# Side chains at the interface of a nanobody and an SH3 domain-containing protein

The target, an SH3 domain-containing protein from Moraxella cuniculi: MKIIKPLILGSVLTLSSGIASQVNAGTGGWCTVVNARTPLNIRIAPGAENPIIGTLKNGSPVTQDYITYYDSKGRTWKYISQPSSSIEGYVRAKYLKCKD

The starting binder, a nanobody: EVQLVESGGGLVQAGGSLRLSCVASGITLSKYLMAWYRQPPGNERDWVATIGRRSTYYADSVKGRFTVSRDNAKNTLYLQMNSLEPEDTATYYCWDPFSDIWGQGTLVTVSS

In silico complex, binder last:
Amino acid sequence: MKIIKPLILGSVLTLSSGIASQVNAGTGGWCTVVNARTPLNIRIAPGAENPIIGTLKNGSPVTQDYITYYDSKGRTWKYISQPSSSIEGYVRAKYLKCKD
Amino acid sequence: EVQLVESGGGLVQAGGSLRLSCVASGITLSKYLMAWYRQPPGNERDWVATIGRRSTYYADSVKGRFTVSRDNAKNTLYLQMNSLEPEDTATYYCWDPFSDIWGQGTLVTVSS
Repeated sequence: MKIIKPLILGSVLTLSSGIASQVNAGTGGWCTVVNARTPLNIRIAPGAENPIIGTLKNGSPVTQDYITYYDSKGRTWKYISQPSSSIEGYVRAKYLKCKD
Repeated sequence: EVQLVESGGGLVQAGGSLRLSCVASGITLSKYLMAWYRQPPGNERDWVATIGRRSTYYADSVKGRFTVSRDNAKNTLYLQMNSLEPEDTATYYCWDPFSDIWGQGTLVTVSS
């Protein structure tokens, strides 16, 4: 398991003072689960070998921490949470479409 | 230097209780997920419990008996183990998935 320095998609590069309020109001970078033909597994750590602690249906809204995590096979993962529930954990990044 | 140090293990009779501690040094305790694992003698390491910012999760074998908690002021993770059974005998480890750091473990022996 390897953790690599965060890749913050566009959000870090867009330090526009006029738009910062909108990002803060959305809190933590919203993403939507996409292309999940079966419920997307949430795991305790990056890597498919790690225990599943929950699932997300396709279309589910989640927030990210702007950090990309890598598993031992080089696959990308995101740490997500839902403000409306206690759900949090790691999911494969390929199944998220995130706002900047 | 980043370290996680477990303590609180020992010998206890079945039905008894122990509280394990995991003190982090050299890092700020992760606010996302921290985990307890255990390795029974001669066996693979098994997941026990996980704590996040607003959530806790438990392996089926420990639900209702074990409680994970965290004290951020002390940079410490806890595992309260009640109603211990001989099958709980193992070396217990804490893990920070964020930094991929493991502790060195604390031995728990549960006698019948």

Numbering runs sequentially along each chain, without an antibody scheme. The target site combines hydrophobic and aromatic residues (I44, A45, P51, I53, Y69, Y79, Y90), the acidic D65 and E88, and a loop from Q82 to I87. The binder meets it with all three CDR loops and framework residues Y37 and W47.

Every structure and every effect on binding here is computed, not measured. Each candidate is compared with the baseline, the best design so far.

## 1. Position 29

The binder's L29, in CDR1, has no lasting contact with the target. What does shortening it, L to V at position 29, do?

Result: Predicted affinity is essentially unchanged, and the baseline stays. V29 also makes no lasting contact, and a new contact between binder W95 and target I44 brings no clear benefit.

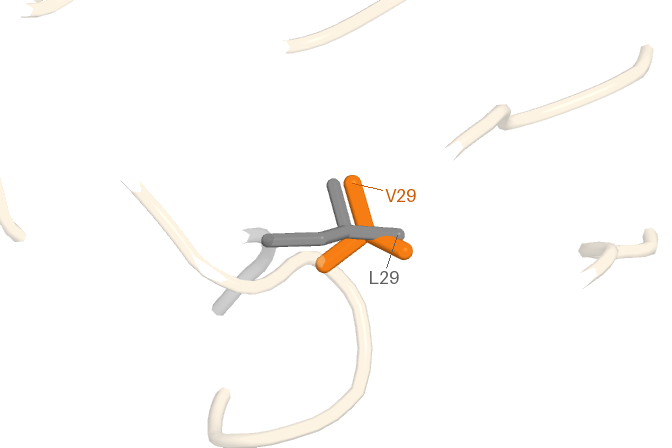
L to V at binder position 29, with the old side chain gray, the new one orange, and no target residue (blue in other close-ups) near enough to draw. These views use one predicted model apiece and draw its polar contacts as dashes; the text goes by what most predictions agree on, which may be fewer bonds.

## 2. Positions 97 and 100

In CDR3, P97 rests against target A45, while D100 grazes target I3. How do P to I at position 97 and D to L at position 100 fare?

Result: The modelled interaction gets weaker. I97 lies against target Y90 instead of A45, and L100 meets target K5. Losing proline's rigidity may matter, but the two changes cannot be separated.

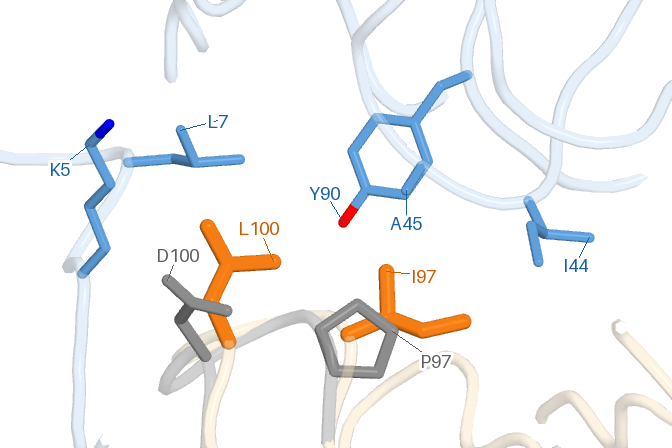
P to I at 97 and D to L at 100, with target K5, A45 and Y90.

## 3. Positions 52 and 98

G52 in CDR2 only brushes target E88, and F98 in CDR3 leans on target Y69. What follows from G to L at position 52 and F to Y at position 98?

Result: Predicted affinity decreases. L52 presses against E88 and Y98 keeps Y69, but the binder shifts. Its R53 gains a salt bridge to target D65, while its Y32, L33 and Y37 lose packing contacts. Added bulk at either position may displace it.

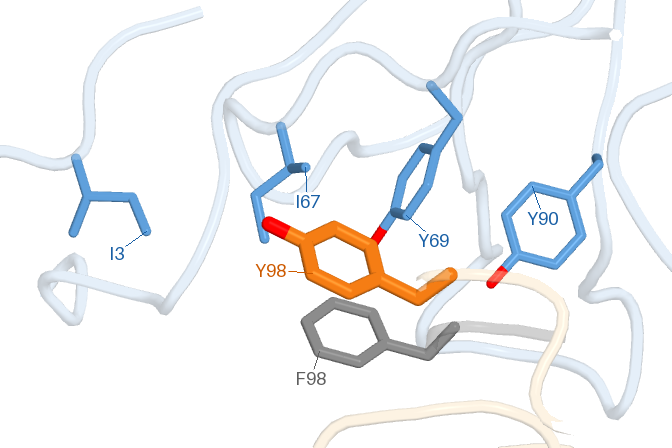
F to Y at 98, with target I67, Y69 and Y90.

## 4. Positions 32 and 54

Y32 in CDR1 lies against target D65 and Y79. R54 in CDR2 hydrogen-bonds to the backbone of target Q82 and S85, and has a backbone hydrogen bond with E88. What about Y to R at position 32 with R to Q at position 54?

Result: The candidate is expected to be a much weaker binder, and no reliable binding arrangement emerges. Losing the ring, the loop bonds or both could be responsible.

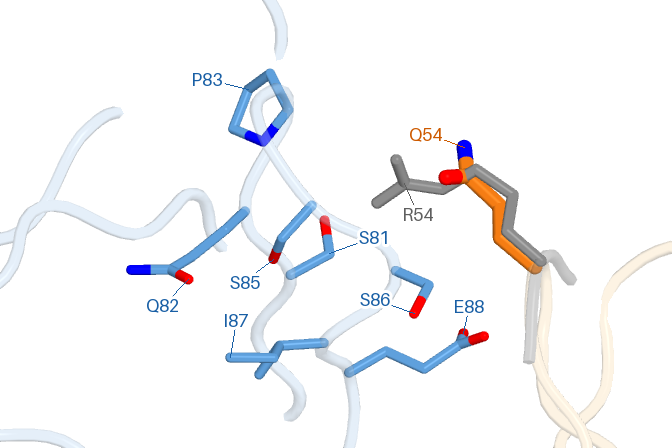
R to Q at 54, with target Q82, S85 and E88.

## 5. Position 32

The binder's Y32 sits against Y79 and the negatively charged D65 of the target. How does Y to K at position 32 compare?

Result: Predicted affinity decreases sharply, and the binder cannot be placed with confidence. A possible charge pair apparently cannot replace the flat ring against Y79.

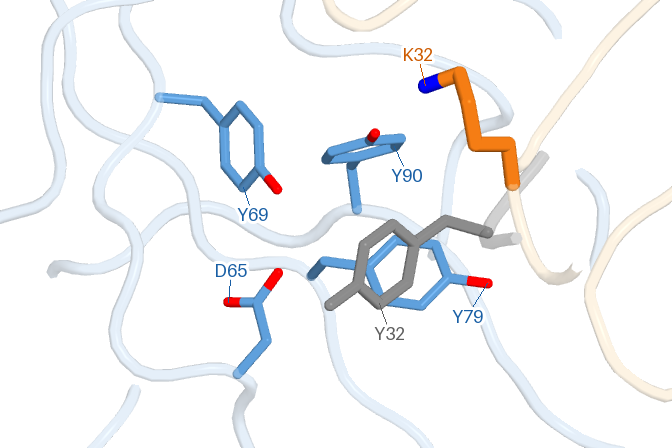
Y to K at 32, with target D65 and Y79.

## 6. Positions 50 and 55

In CDR2, T50 touches target I44 and S55 hydrogen-bonds to target E88. What happens with T to N at position 50 and S to D at position 55?

Result: The modelled interaction gets far weaker, with no dependable pose. Aspartate may repel E88, and asparagine lacks threonine's methyl group for meeting I44. Either could contribute.

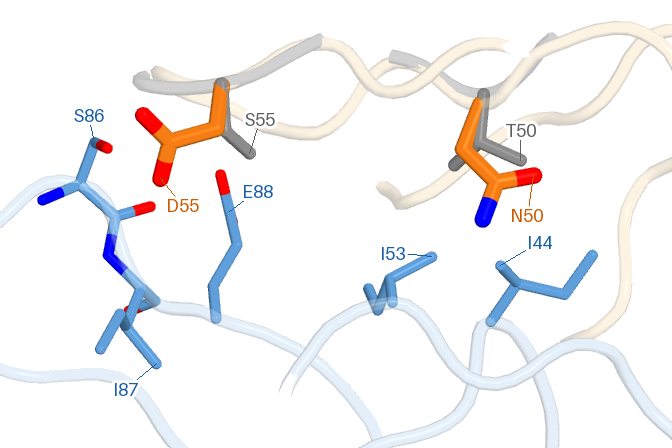
T to N at 50 and S to D at 55, with target I44 and E88.

## 7. Positions 31 and 55

K31 in CDR1 has no persistent target contact, while S55 has its hydrogen bond to target E88. Where do K to R at position 31 and S to R at position 55 lead?

Result: Predicted affinity increases, and this candidate becomes the baseline. R31 makes no lasting contact, and R55 lies against target S86. Binder R53 gains packing on E88, while R54 loses its backbone bond there. Positive charge near E88 may help, though neither change is isolated.

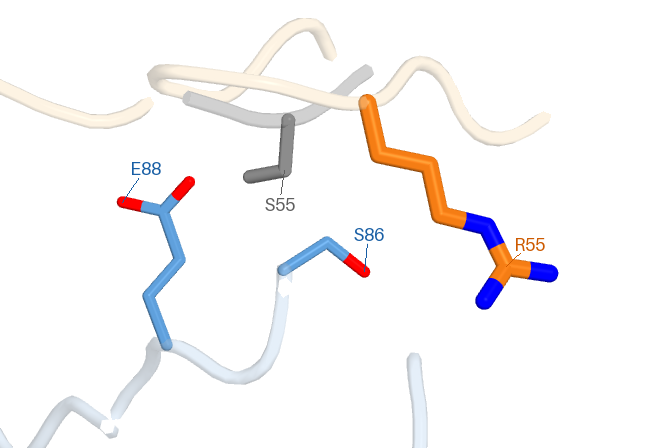
S to R at 55, with target S86 and E88.

## 8. Position 32

In this baseline, binder Y32 rests on target Y79. What is the effect of the smaller amide in Y to N at position 32?

Result: A weaker binder is expected. N32 still reaches Y79, but binder R53 loses its packing on target E88. Like lysine, asparagine probably lacks the broad surface this position needs.

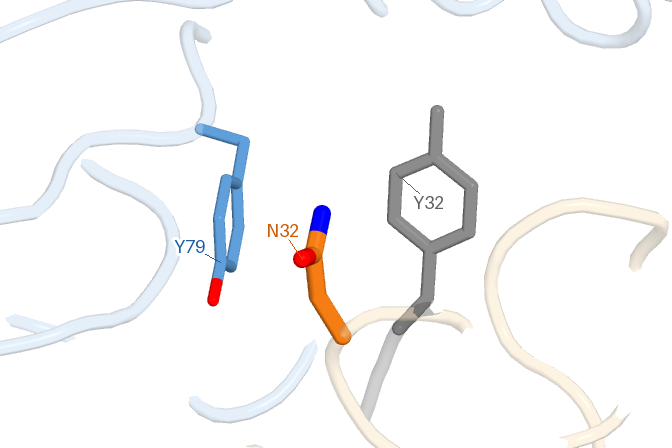
Y to N at 32, with target Y79.

## 9. Position 55

The binder's R55 lies along target S86. How does a branched hydrocarbon do there, R to I at position 55?

Result: Predicted affinity decreases steeply. I55 touches both S86 and E88, and binder R54 regains its backbone bond with E88, but the pose moves. This polar, acidic spot seems to suit arginine better than a nonpolar group, despite the added contacts.

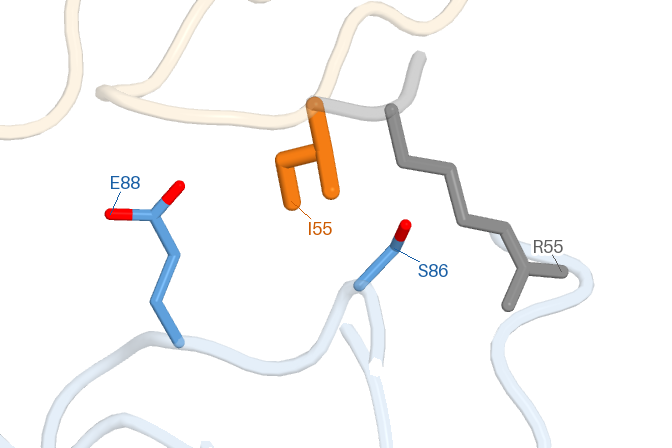
R to I at 55, with target S86 and E88.

## 10. Positions 33 and 54

L33 in CDR1 nestles among target I44, I53, Y79, E88 and Y90. R54 bonds to the backbone of target Q82 and S85 and touches S86. What comes of L to F at position 33 and R to Q at position 54?

Result: The modelled interaction gets weaker. F33 keeps leucine's partners and adds target G89. Q54 keeps S86 and gains a backbone bond with E88 but drops the bonds to Q82 and S85, and binder R53 loses packing on E88. The missing loop bonds are a plausible cause, as is crowding by F33.

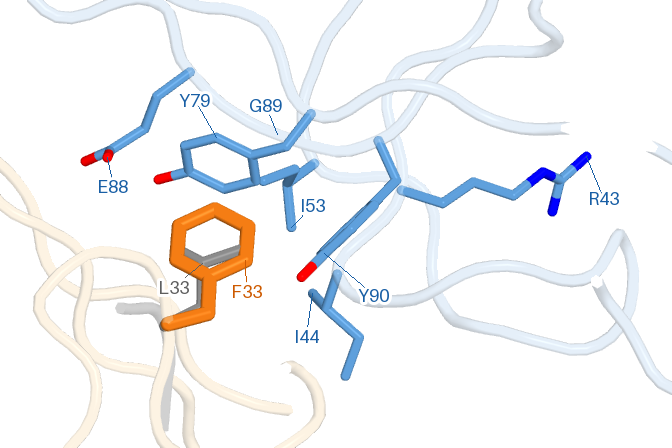
L to F at 33, with target I44, I53, Y79, E88, G89 and Y90.

## 11. Position 98

The binder's F98 sets its ring against target Y69. What does removing the ring, F to A at position 98, do?

Result: Predicted affinity increases greatly, giving a new baseline. A98 only skims target I3, Y69 and Y90, so its contacts do not explain the gain. Perhaps a large ring here hinders the rest of the interface from settling.

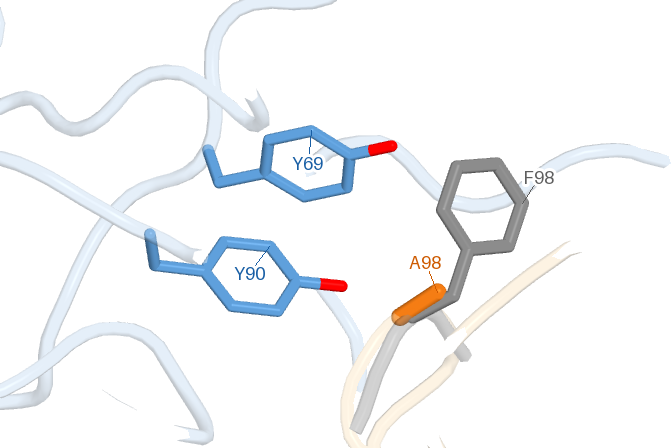
F to A at 98, with target Y69 and Y90.

## 12. Positions 32 and 100

Binder Y32 now hydrogen-bonds to target D65 as well as resting on Y79, and D100 has no stable contact. How do Y to N at position 32 and D to G at position 100 fare?

Result: This is expected to be a far weaker binder. N32 keeps Y79 but loses the D65 bond, and G100 makes no stable contact. The pose shifts, and binder R54 loses packing on target S85. Asparagine already lowered predicted affinity alone, but glycine's flexibility may add to the loss.

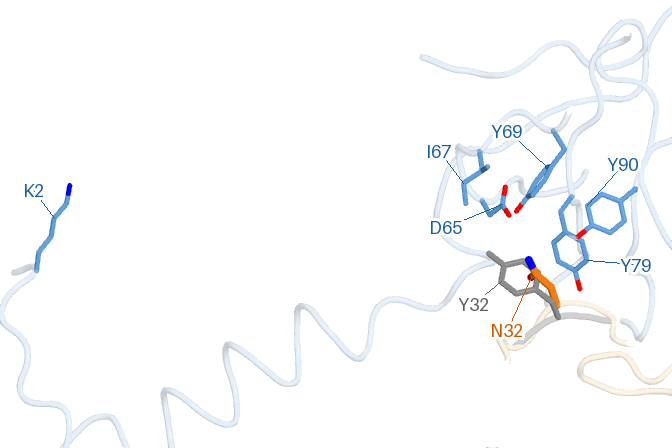
Y to N at 32, with target D65, Y69 and Y79.

## 13. Positions 33 and 50

The binder's L33 and T50 both touch target I44, with L33 also reaching I53, Y79, E88 and Y90. What about L to F at position 33 with T to N at position 50?

Result: The modelled interaction gets much weaker, and no trustworthy pose is found. F33 allowed a pose earlier, whereas neither candidate with N50 does. That casts suspicion on asparagine beside the hydrophobic I44, without isolating it.

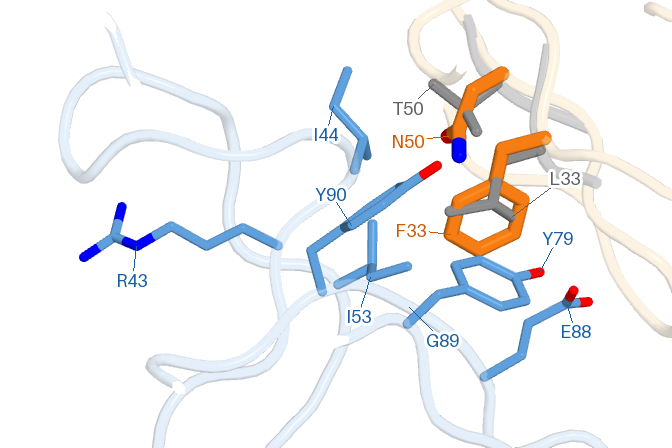
L to F at 33 and T to N at 50, with target I44, I53, Y79 and Y90.

## 14. Positions 53 and 54

In CDR2, R53 holds target E88 through a salt bridge, packing and a backbone hydrogen bond. R54 bonds to the backbone of target P83 and S85 and lies against S85 and S86. What follows from R to Y at position 53 and R to G at position 54?

Result: Predicted affinity decreases markedly, and the binder moves. Y53 retains only the backbone bond, and G54 has no lasting contact. Losing the charge pair and the loop bonds together probably explains it.

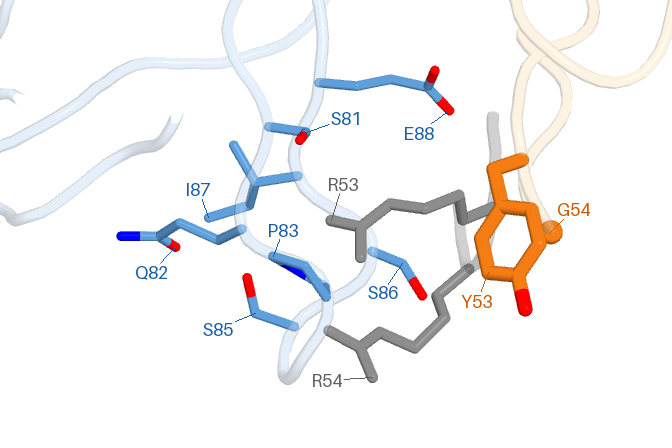
R to Y at 53 and R to G at 54, with target P83, S85, S86 and E88.

## 15. Position 33

Binder L33 sits among target I44, I53, Y79, E88 and Y90. What does one carbon less, L to V at position 33, do?

Result: A much weaker binder is expected, with no convincing placement on the target. Valine is probably too short to fill this space. Hydrophobicity alone seems insufficient, since neither phenylalanine candidate improved on leucine either.

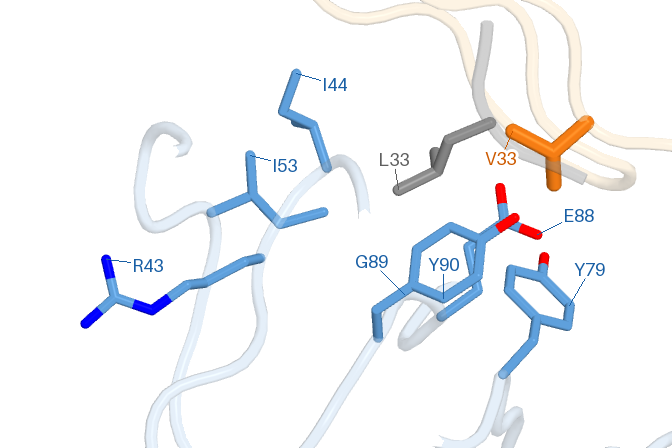
L to V at 33, with target I44, I53, Y79, E88 and Y90.

## 16. Positions 29 and 34

Neither L29 nor M34 in CDR1 has a persistent target contact. What happens with L to V at position 29 and M to K at position 34?

Result: The modelled interaction gets stronger, and the candidate becomes the baseline. Neither new residue makes a lasting contact, and binder L33 loses its contact with target Y79, so the contacts offer no explanation. V29 alone was neutral in the starting design, which hints at an indirect effect of K34 or of the pair.

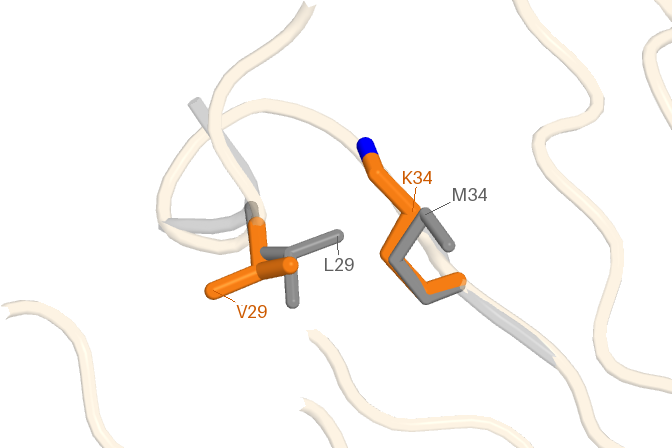
L to V at 29 and M to K at 34, with no target residue near enough to draw.

## What this target wants from a binder

The best design overall is candidate 16: EVQLVESGGGLVQAGGSLRLSCVASGITVSRYLKAWYRQPPGNERDWVATIGRRRTYYADSVKGRFTVSRDNAKNTLYLQMNSLEPEDTATYYCWDPASDIWGQGTLVTVSS

It carries V29, R31, K34, R55 and A98. Its modelled interface is confident, and its predicted affinity is far higher than at the start.

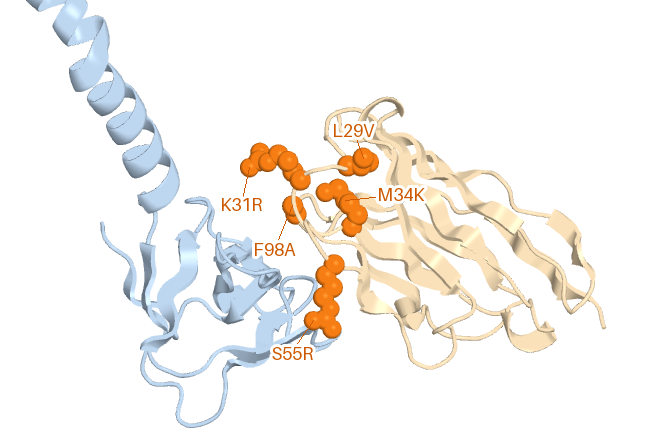
The final complex, with the target pale blue, the binder pale orange and the side chains that differ from the start as orange spheres.

The predictions favor leucine at binder position 33, against target I44, I53, E88 and Y90, and tyrosine at 32, lying on Y79 and hydrogen-bonding to D65. They favor keeping arginines at 53 and 54, which pair with target E88 and bond to the backbone of the Q82 to I87 loop, although these were only changed in combination. Arginine is also preferred at 55, and the small alanine at 98.

Around this core, binder Y37 and T50 meet target I44, W47 meets P51, Y57 meets I53, and W95 and P97 meet A45. Of these, only T50 and P97 were varied, and never alone.

The predictions argue against losing the ring at 32, shortening 33, placing isoleucine at 55 or keeping a large ring at 98. Less certainly, they disfavor phenylalanine at 33, asparagine at 50, bulk at 52 and negative charge at 55. Extra contacts alone do not reliably make the modelled interaction stronger.